A binder for this site on orotidine 5'-phosphate decarboxylase, from Gammaproteobacteria, faces a mixed chemical problem. Oily side chains on the target's helices and strands lie beside glutamines and charged residues, so covering the first means also accommodating the second. The structures described here are predictions, and every verdict on binding is drawn from them without any measurement.

Target sequence: MKTKKVHSILHNVIDPSSCRLKIGKEMFTRFGPQFVTQLQQQGFDIFLDLKFHDIPNTVARAVAAAADLGVWMVNVHASGGSRMMRAAKESLSSFGKEAPLLTAVTVLTSMDQSDLH

Starting minibinder, 66 residues: QFRTETFRRNGRRVSVIFFADDRPVAIILRDGNRVLRLYFLDERGRVEQAFWFDRRGEIYRERRYN

Here is the predicted structure of the unmutated complex.
């Protein structure tokens, strides 16, 4: 079965695998996970920018739910502390290569580091 | 419920319209597998946000409308 690989080479075009798009609290609240899934089917890699910030178990479950959607990246607030961030990271251990990137946000856009002390 | 409609020219996808409850909510402009732009629509069907994508699939322009 060599024809599919030869066919892609014959088009002399390297098709980008995906487009990256950030979906934040507004769009996710308005349209929900089904919209995220539909965008991914259209070739988007989704950064689900919800900045989870809650007790460790709640964040772990939320991060795992994002992973189940197949998103490219998900984030949490670093101000939630090491126990919360560790729980979030541990929730991804069962997803292997399918796991999203997990990042932490240190500040809100209207604040600086001095306001957090 | 979400559904999509795909429009083609000479066998190539040129747009995809997303509907929520029969209201258009987003439009993808594309050339086959290459996404060119994404529009989000307000309740009146007017563009409220737009994203431009380069050949690598990275956003190089973003605009929000009032």
């Amino acid at each position: 079965m060599k024809t599919k690989k030869v066919h892609s080479i014959l088009h002399n075009v390297i098709d980008p695998s995906s487009c990256r798009l950030k979906i934040g609290k507004e769009m996710f609240t308005r349209f929900g996970p089904q919209f995220v899934t539909q965008l991914q089917q259209q070739g988007f890699d989704i950064f689900l920018d919800l900045k989870f910030h809650d007790i460790p178990n709640t964040v772990a479950r939320a991060v795992a739910a994002a992973a189940d959607l197949g998103v490219w990246m998900v984030n949490v607030h670093a101000s939630g502390g090491s126990r919360m961030m560790r729980a979030a990271k541990e929730s991804l251990s069962s997803f292997g290569k399918e796991a999203p990137l997990l990042t932490a946000v240190t500040v809100l856009t209207s604040m600086d580091q001095s306001d957090l002390h | 419920q979400f559904r999509t409609e795909t429009f083609r020219r000479n066998g190539r996808r040129v747009s995809v319209i997303f509907f929520a409850d029969d209201r258009p909510v987003a439009i993808i402009l594309r050339d086959g597998n290459r996404v060119l732009r994404l529009y989000f629509l307000d309740e009146r069907g007017r563009v409220e946000q737009a994203f431009w994508f380069d050949r690598r699939g990275e956003i190089y322009r973003e605009r929000r409308y009032n």

The binder presents a β-sheet. Its F2, F18, V25, A26 and F40 meet the target's helical surface around F31 and F35, while its I28, V35, L38, F51 and F53 cover the target's C19, L21 and F44. Every change is made in the binder, and each design is compared with the baseline, the best design so far.

## Charge at the first residue

What does Q1→R do? The design ranks about level with the start, which remains the baseline. Neither side chain keeps a steady hold on the target, so the added charge appears to have no partner.

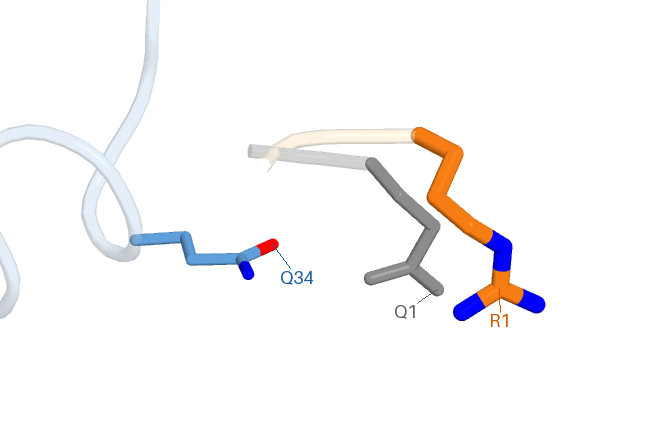
Q1→R near target Q34, with the old side chain in gray, the new in orange and the target in blue. In every panel, a dashed line is a polar contact in that particular model; the discussion ignores those that don't recur across predictions.

## Tyrosine in the fourth strand

How does N33→T + L38→Y + R55→E fare? It is a far poorer predicted binder, with no reliable placement on the target. Binder N33 and R55 only graze the target, whereas L38 rests against target L21 and F44. A bulky ring with a hydroxyl may fit that oily spot badly, though the changes cannot be separated.

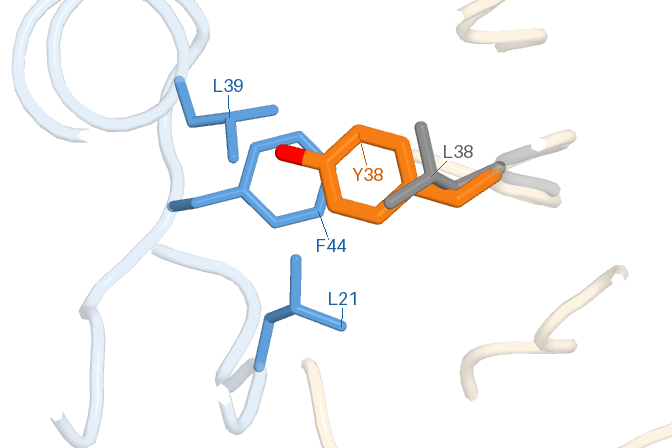
L38→Y overlaid on the baseline pose, with target L21, L39 and F44.

## Redistributing bulk

What follows from F2→L + L38→A + F40→W? Predicted affinity is lower. Tryptophan extends the old phenylalanine's reach from target M27 and F35 to L21, I23 and L39. However, alanine gives up target F44 and hardly reaches L21, and leucine loses target F31 while gaining a backbone hydrogen bond to Q38. Binder I28 and R30 also lose contacts with target Q42. Wider coverage in one place apparently fails to repay these losses.

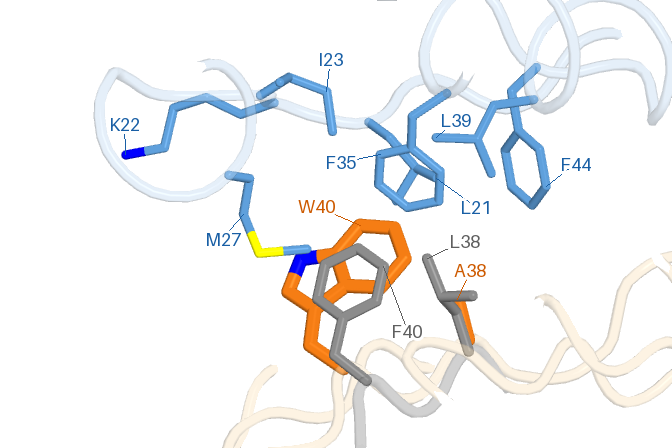
F40→W + L38→A among target L21, I23, M27, F35, L39 and F44.

## Changes in two strands and a loop

Where does I28→Y + F51→M + E58→L land? It ranks far lower and has no dependable pose. In the baseline, binder I28 fits against target Q42 and F44, F51 covers target L21, and E58 pairs with target R20. Leucine cannot form that salt bridge, and the other replacements reshape the packing, so any of them could contribute.

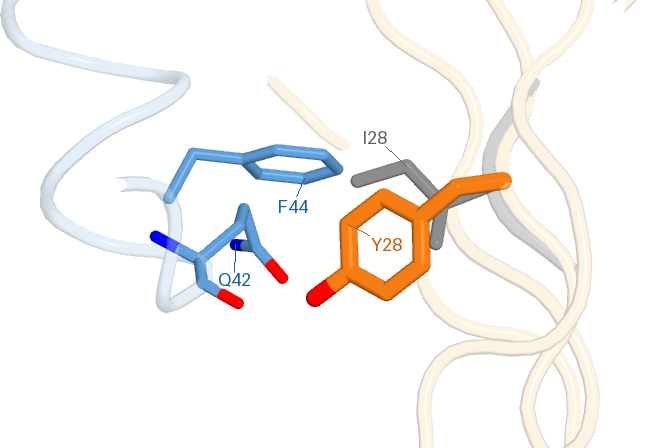
I28→Y superimposed on the baseline pose beside target Q42 and F44.

## Valine for a ring

What happens with F53→V alone? The modelled interface deteriorates sharply, leaving the binder's position uncertain. The phenylalanine lies against target C19 and F44. Valine is also hydrophobic but much shorter, which suggests that this position needs the ring's reach or flat face.

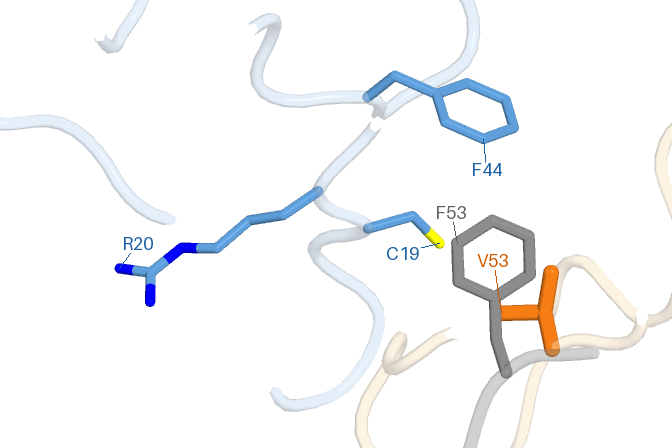
F53→V with target C19, R20 and F44.

## Reversing a loop charge

Does R56→D matter? Predicted affinity is essentially unchanged, and the baseline stays. Arginine brushes target S18, and aspartate brushes target S17 and S18. Such glancing contact probably explains why either charge is accepted.

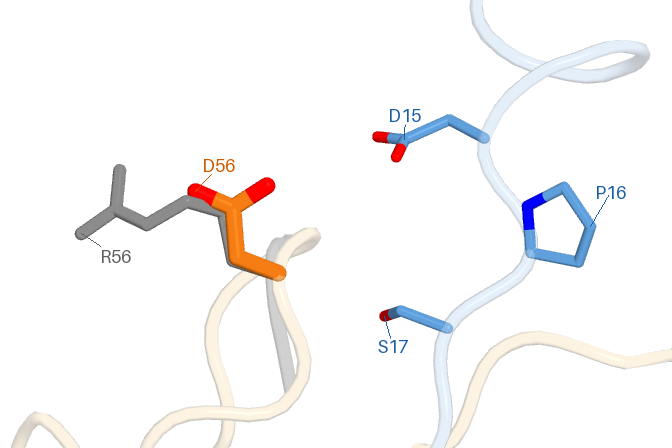
R56→D near target D15, P16 and S17.

## Around the target's F44

What comes of I28→R + R30→H + F53→M? The combination is predicted to diminish binding greatly, and no convincing pose emerges. It puts a charge where isoleucine meets target F44 and removes the ring beside target C19. It also shortens binder R30, which hydrogen-bonds to target Q42, including its backbone. Each is a plausible cost.

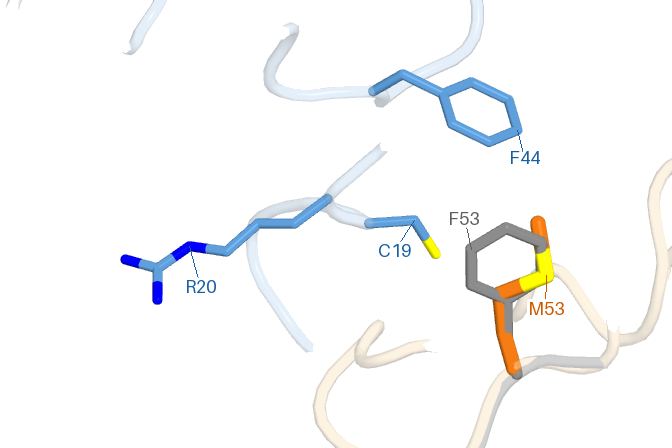
F53→M placed on the baseline pose, with target C19, R20 and F44.

## An isoleucine, a leucine and an arginine

How does Q1→R + V35→I + E48→L compare? It ranks higher and becomes the baseline. Binder R1 still has no steady partner, and I35 covers target C19 and F44 as valine did, with an extra carbon. Leucine trades the glutamate's salt bridge with target R30 for packing against that arginine, and binder F40 now reaches target I23. Since Q1→R was neutral alone, the added hydrophobic surface is the likelier explanation.

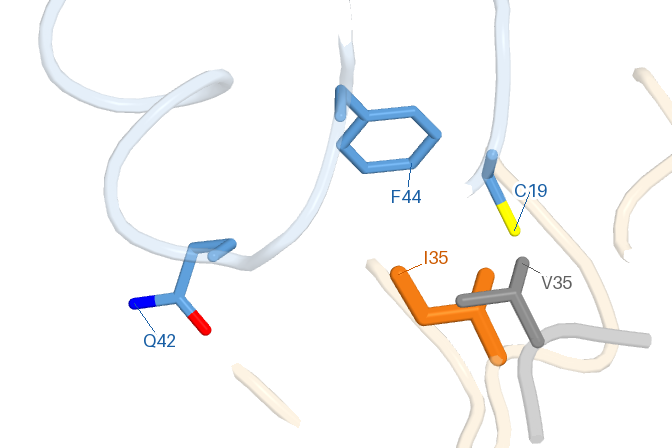
V35→I beside target C19, Q42 and F44.

## Replacing three phenylalanines

What is the effect of F2→L + F18→L + F40→N? Predicted affinity falls steeply, and the pose becomes unreliable. All of these rings touch target F35, with binder F40 also covering target I23 and M27. Smaller leucines and a polar asparagine probably leave this oily surface poorly covered.

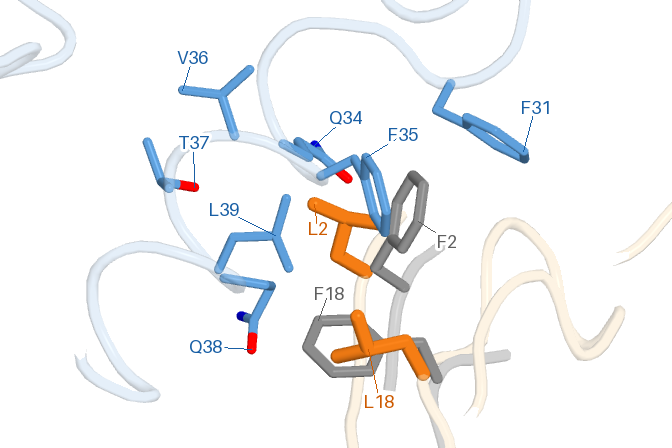
F18→L + F2→L overlaid on the baseline pose, near target F31, Q34, F35, Q38 and L39.

## Threonine in the third strand

What does I28→T bring? It makes a much poorer predicted binder that cannot be placed with confidence. Threonine keeps isoleucine's branching but is shorter and carries a hydroxyl. Because nothing else changes, the hydrophobic fit against target Q42 and F44 seems important.

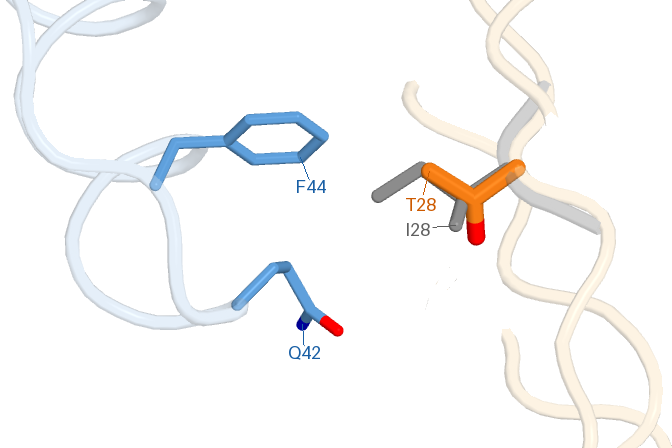
I28→T superimposed on the baseline pose, with target Q42 and F44.

## Two acids and a leucine

How does A26→E + R55→D + I59→L turn out? The design ranks far below the baseline, without a trustworthy pose. Binder R55 has no steady contact and I59 only skims the target, but A26 sits against target F35. A larger, charged side chain beside that ring is the leading suspect, though it is not tested alone.

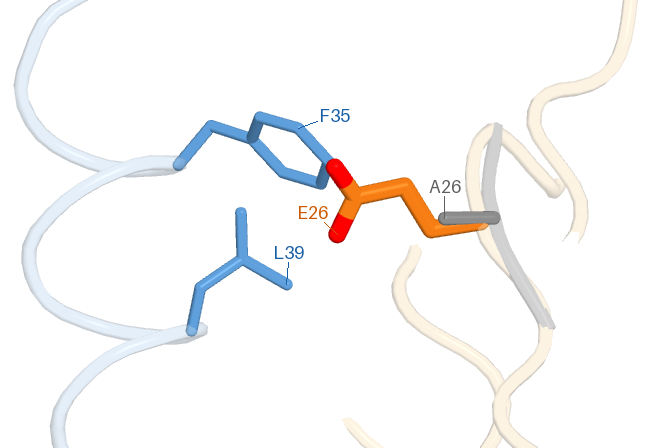
A26→E mapped onto the baseline pose beside target F35 and L39.

## Two reversions and a tyrosine

What about R1→Q + F18→Y + I35→V? It is a comparable predicted binder, so the baseline holds. Valine keeps the contacts with target C19 and F44, and glutamine grazes target Q34. Tyrosine loses the phenylalanine's packing on target F35, Q38, L39 and Q42, and binder V16 leaves target Q42, while binder F2 picks up target Q38. Neither the F18 contacts nor isoleucine at 35 therefore looks essential.

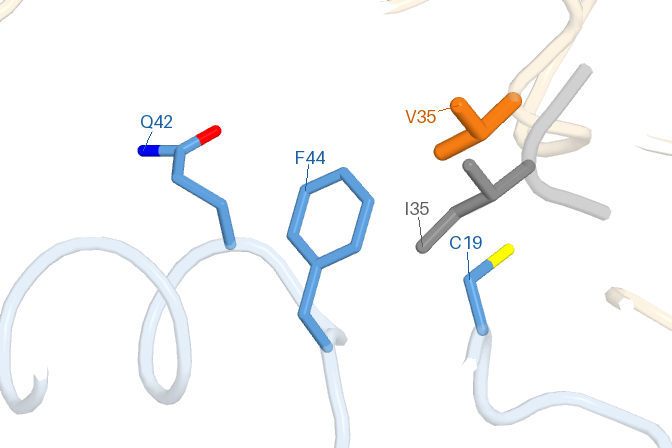
I35→V with target C19, Q42 and F44.

## Tryptophan at the first residue

Does R1→W make a difference? The modelled interface deteriorates greatly. Arginine has no steady contact and tryptophan merely brushes target Q34, so the contacts do not explain this result.

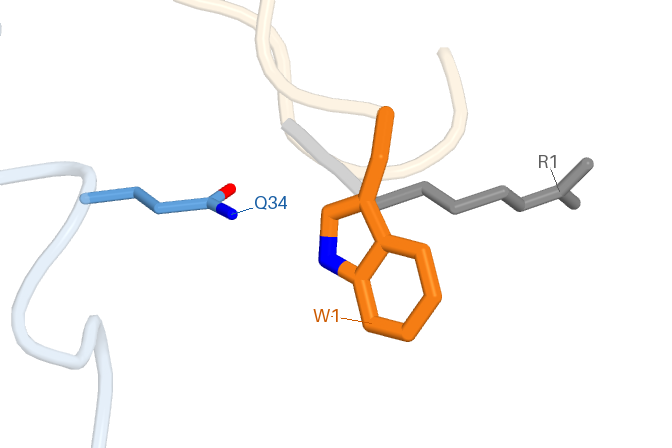
R1→W near target Q34.

## Methionine, proline and lysine

What results from F40→M + Q49→P + G57→K? Predicted affinity is far lower, with no credible pose. Methionine replaces the ring covering target I23, M27 and F35. Proline may disturb the strand where binder Q49 skims target M27, and lysine may crowd the loop where glycine lies near target S18, C19 and R20. Their shares of the loss are unknown.

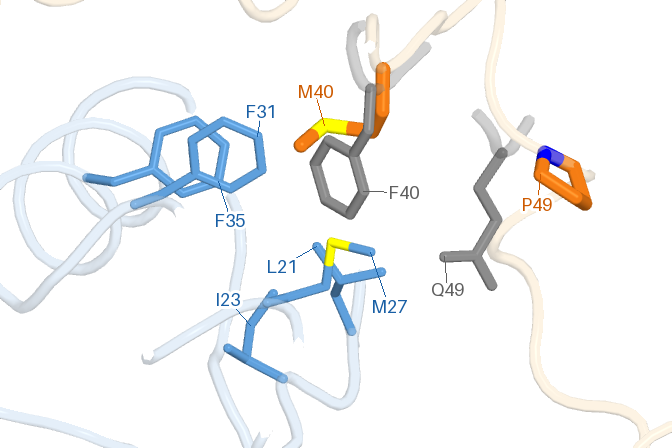
F40→M + Q49→P overlaid on the baseline pose, with target L21, I23, M27, F31 and F35.

## Aromatics for arginines

How does R30→Y + R55→W + R64→Y perform? It ranks much lower, and its placement is uncertain. Binder R55 has no steady partner, but binder R30 hydrogen-bonds to target Q42 and R64 forms a salt bridge with target E26. Tyrosine lacks arginine's charge and flexible reach, so these polar links are probably disrupted.

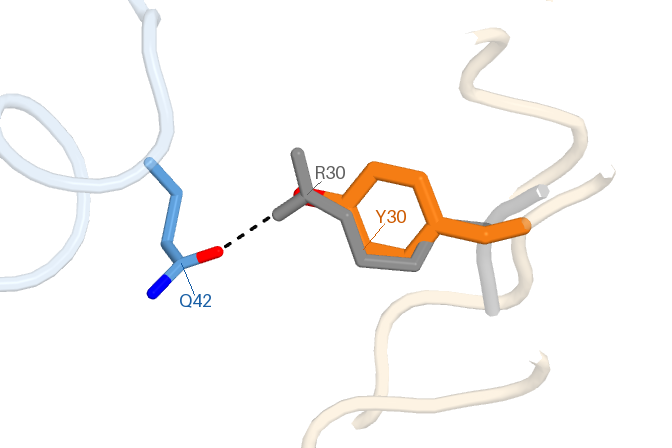
R30→Y beside target Q42.

## Changes at the margins

What do F7→Y + Q49→E + I59→V do together? They are predicted to boost binding, and this design becomes the baseline. Position 7 stays clear of the target, position 49 still skims target M27, and valine grazes target R20 while losing isoleucine's light touch on L21. These contacts offer no clear reason for the gain.

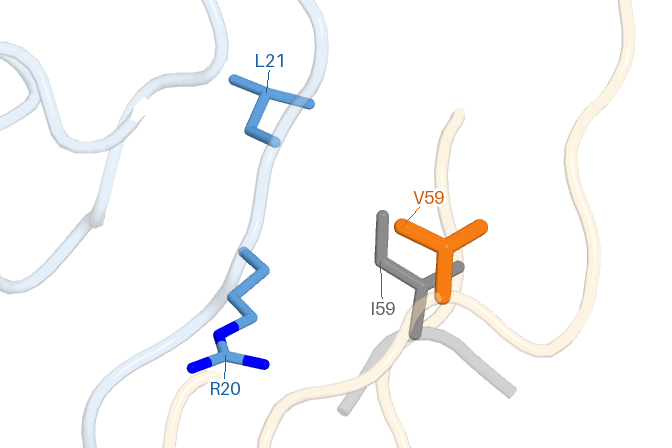
I59→V near target R20 and L21.

## Aspartate in a loop

What does F19→D change? The design is a better predicted binder and takes over as the baseline. Neither residue steadily touches the target, but the neighbors rearrange. Binder I17 now packs against target F35 and Q38 in place of F18, T4 hydrogen-bonds to target Q38, and V16 leaves target Q42. The effect seems indirect, perhaps through a shift in the adjoining strand.

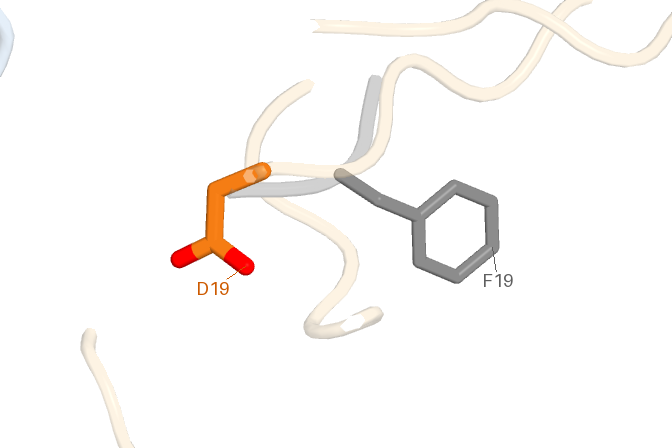
F19→D, with no target residue close enough to be drawn.

## What the target asks of a binder

That last design is the best overall, ranking far above the start with a confidently modelled interface. It carries Q1→R + F7→Y + F19→D + V35→I + E48→L + Q49→E + I59→V.

Final sequence: RFRTETYRRNGRRVSVIFDADDRPVAIILRDGNRILRLYFLDERGRVLEAFWFDRRGEVYRERRYN

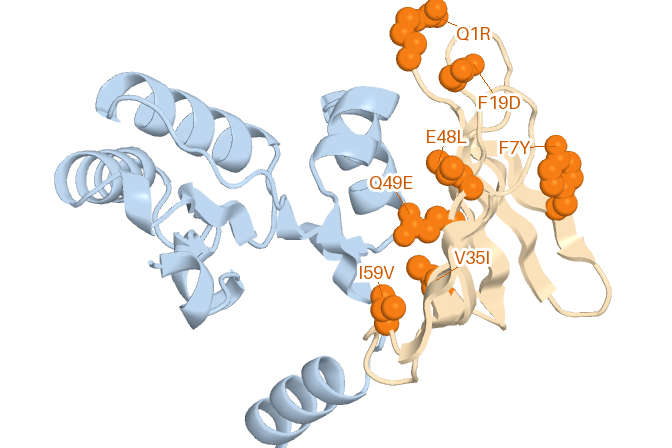
The final complex, with the target in pale blue, the binder in pale orange and side chains that differ from the start as orange spheres.

The predictions favor well-fitted hydrophobic cover over target C19, L21 and F44. Single changes make the clearest case for binder I28 and F53, supported by L38, F51 and either isoleucine or valine at 35. On the target's helical surface around M27 and F35, they favor rings at binder positions 2 and 40, a small residue at 26, and aliphatic side chains at 17, 25 and 48, although this evidence comes from combined changes and modelled contacts.

Around that core, the favored design links binder R30 to target Q42, T4 to target Q38, E58 to target R20, E43 to target R30 and R64 to target E26, though R64 also lies near the like charge of target R30. Binder G57 adds a backbone hydrogen bond to target R20, and aspartate is preferred to phenylalanine at 19. The predictions argue against shrinking the core side chains, placing polar or charged groups against the target's phenylalanines, stripping away the arginine links at the rim, and putting tryptophan at the binder's first position.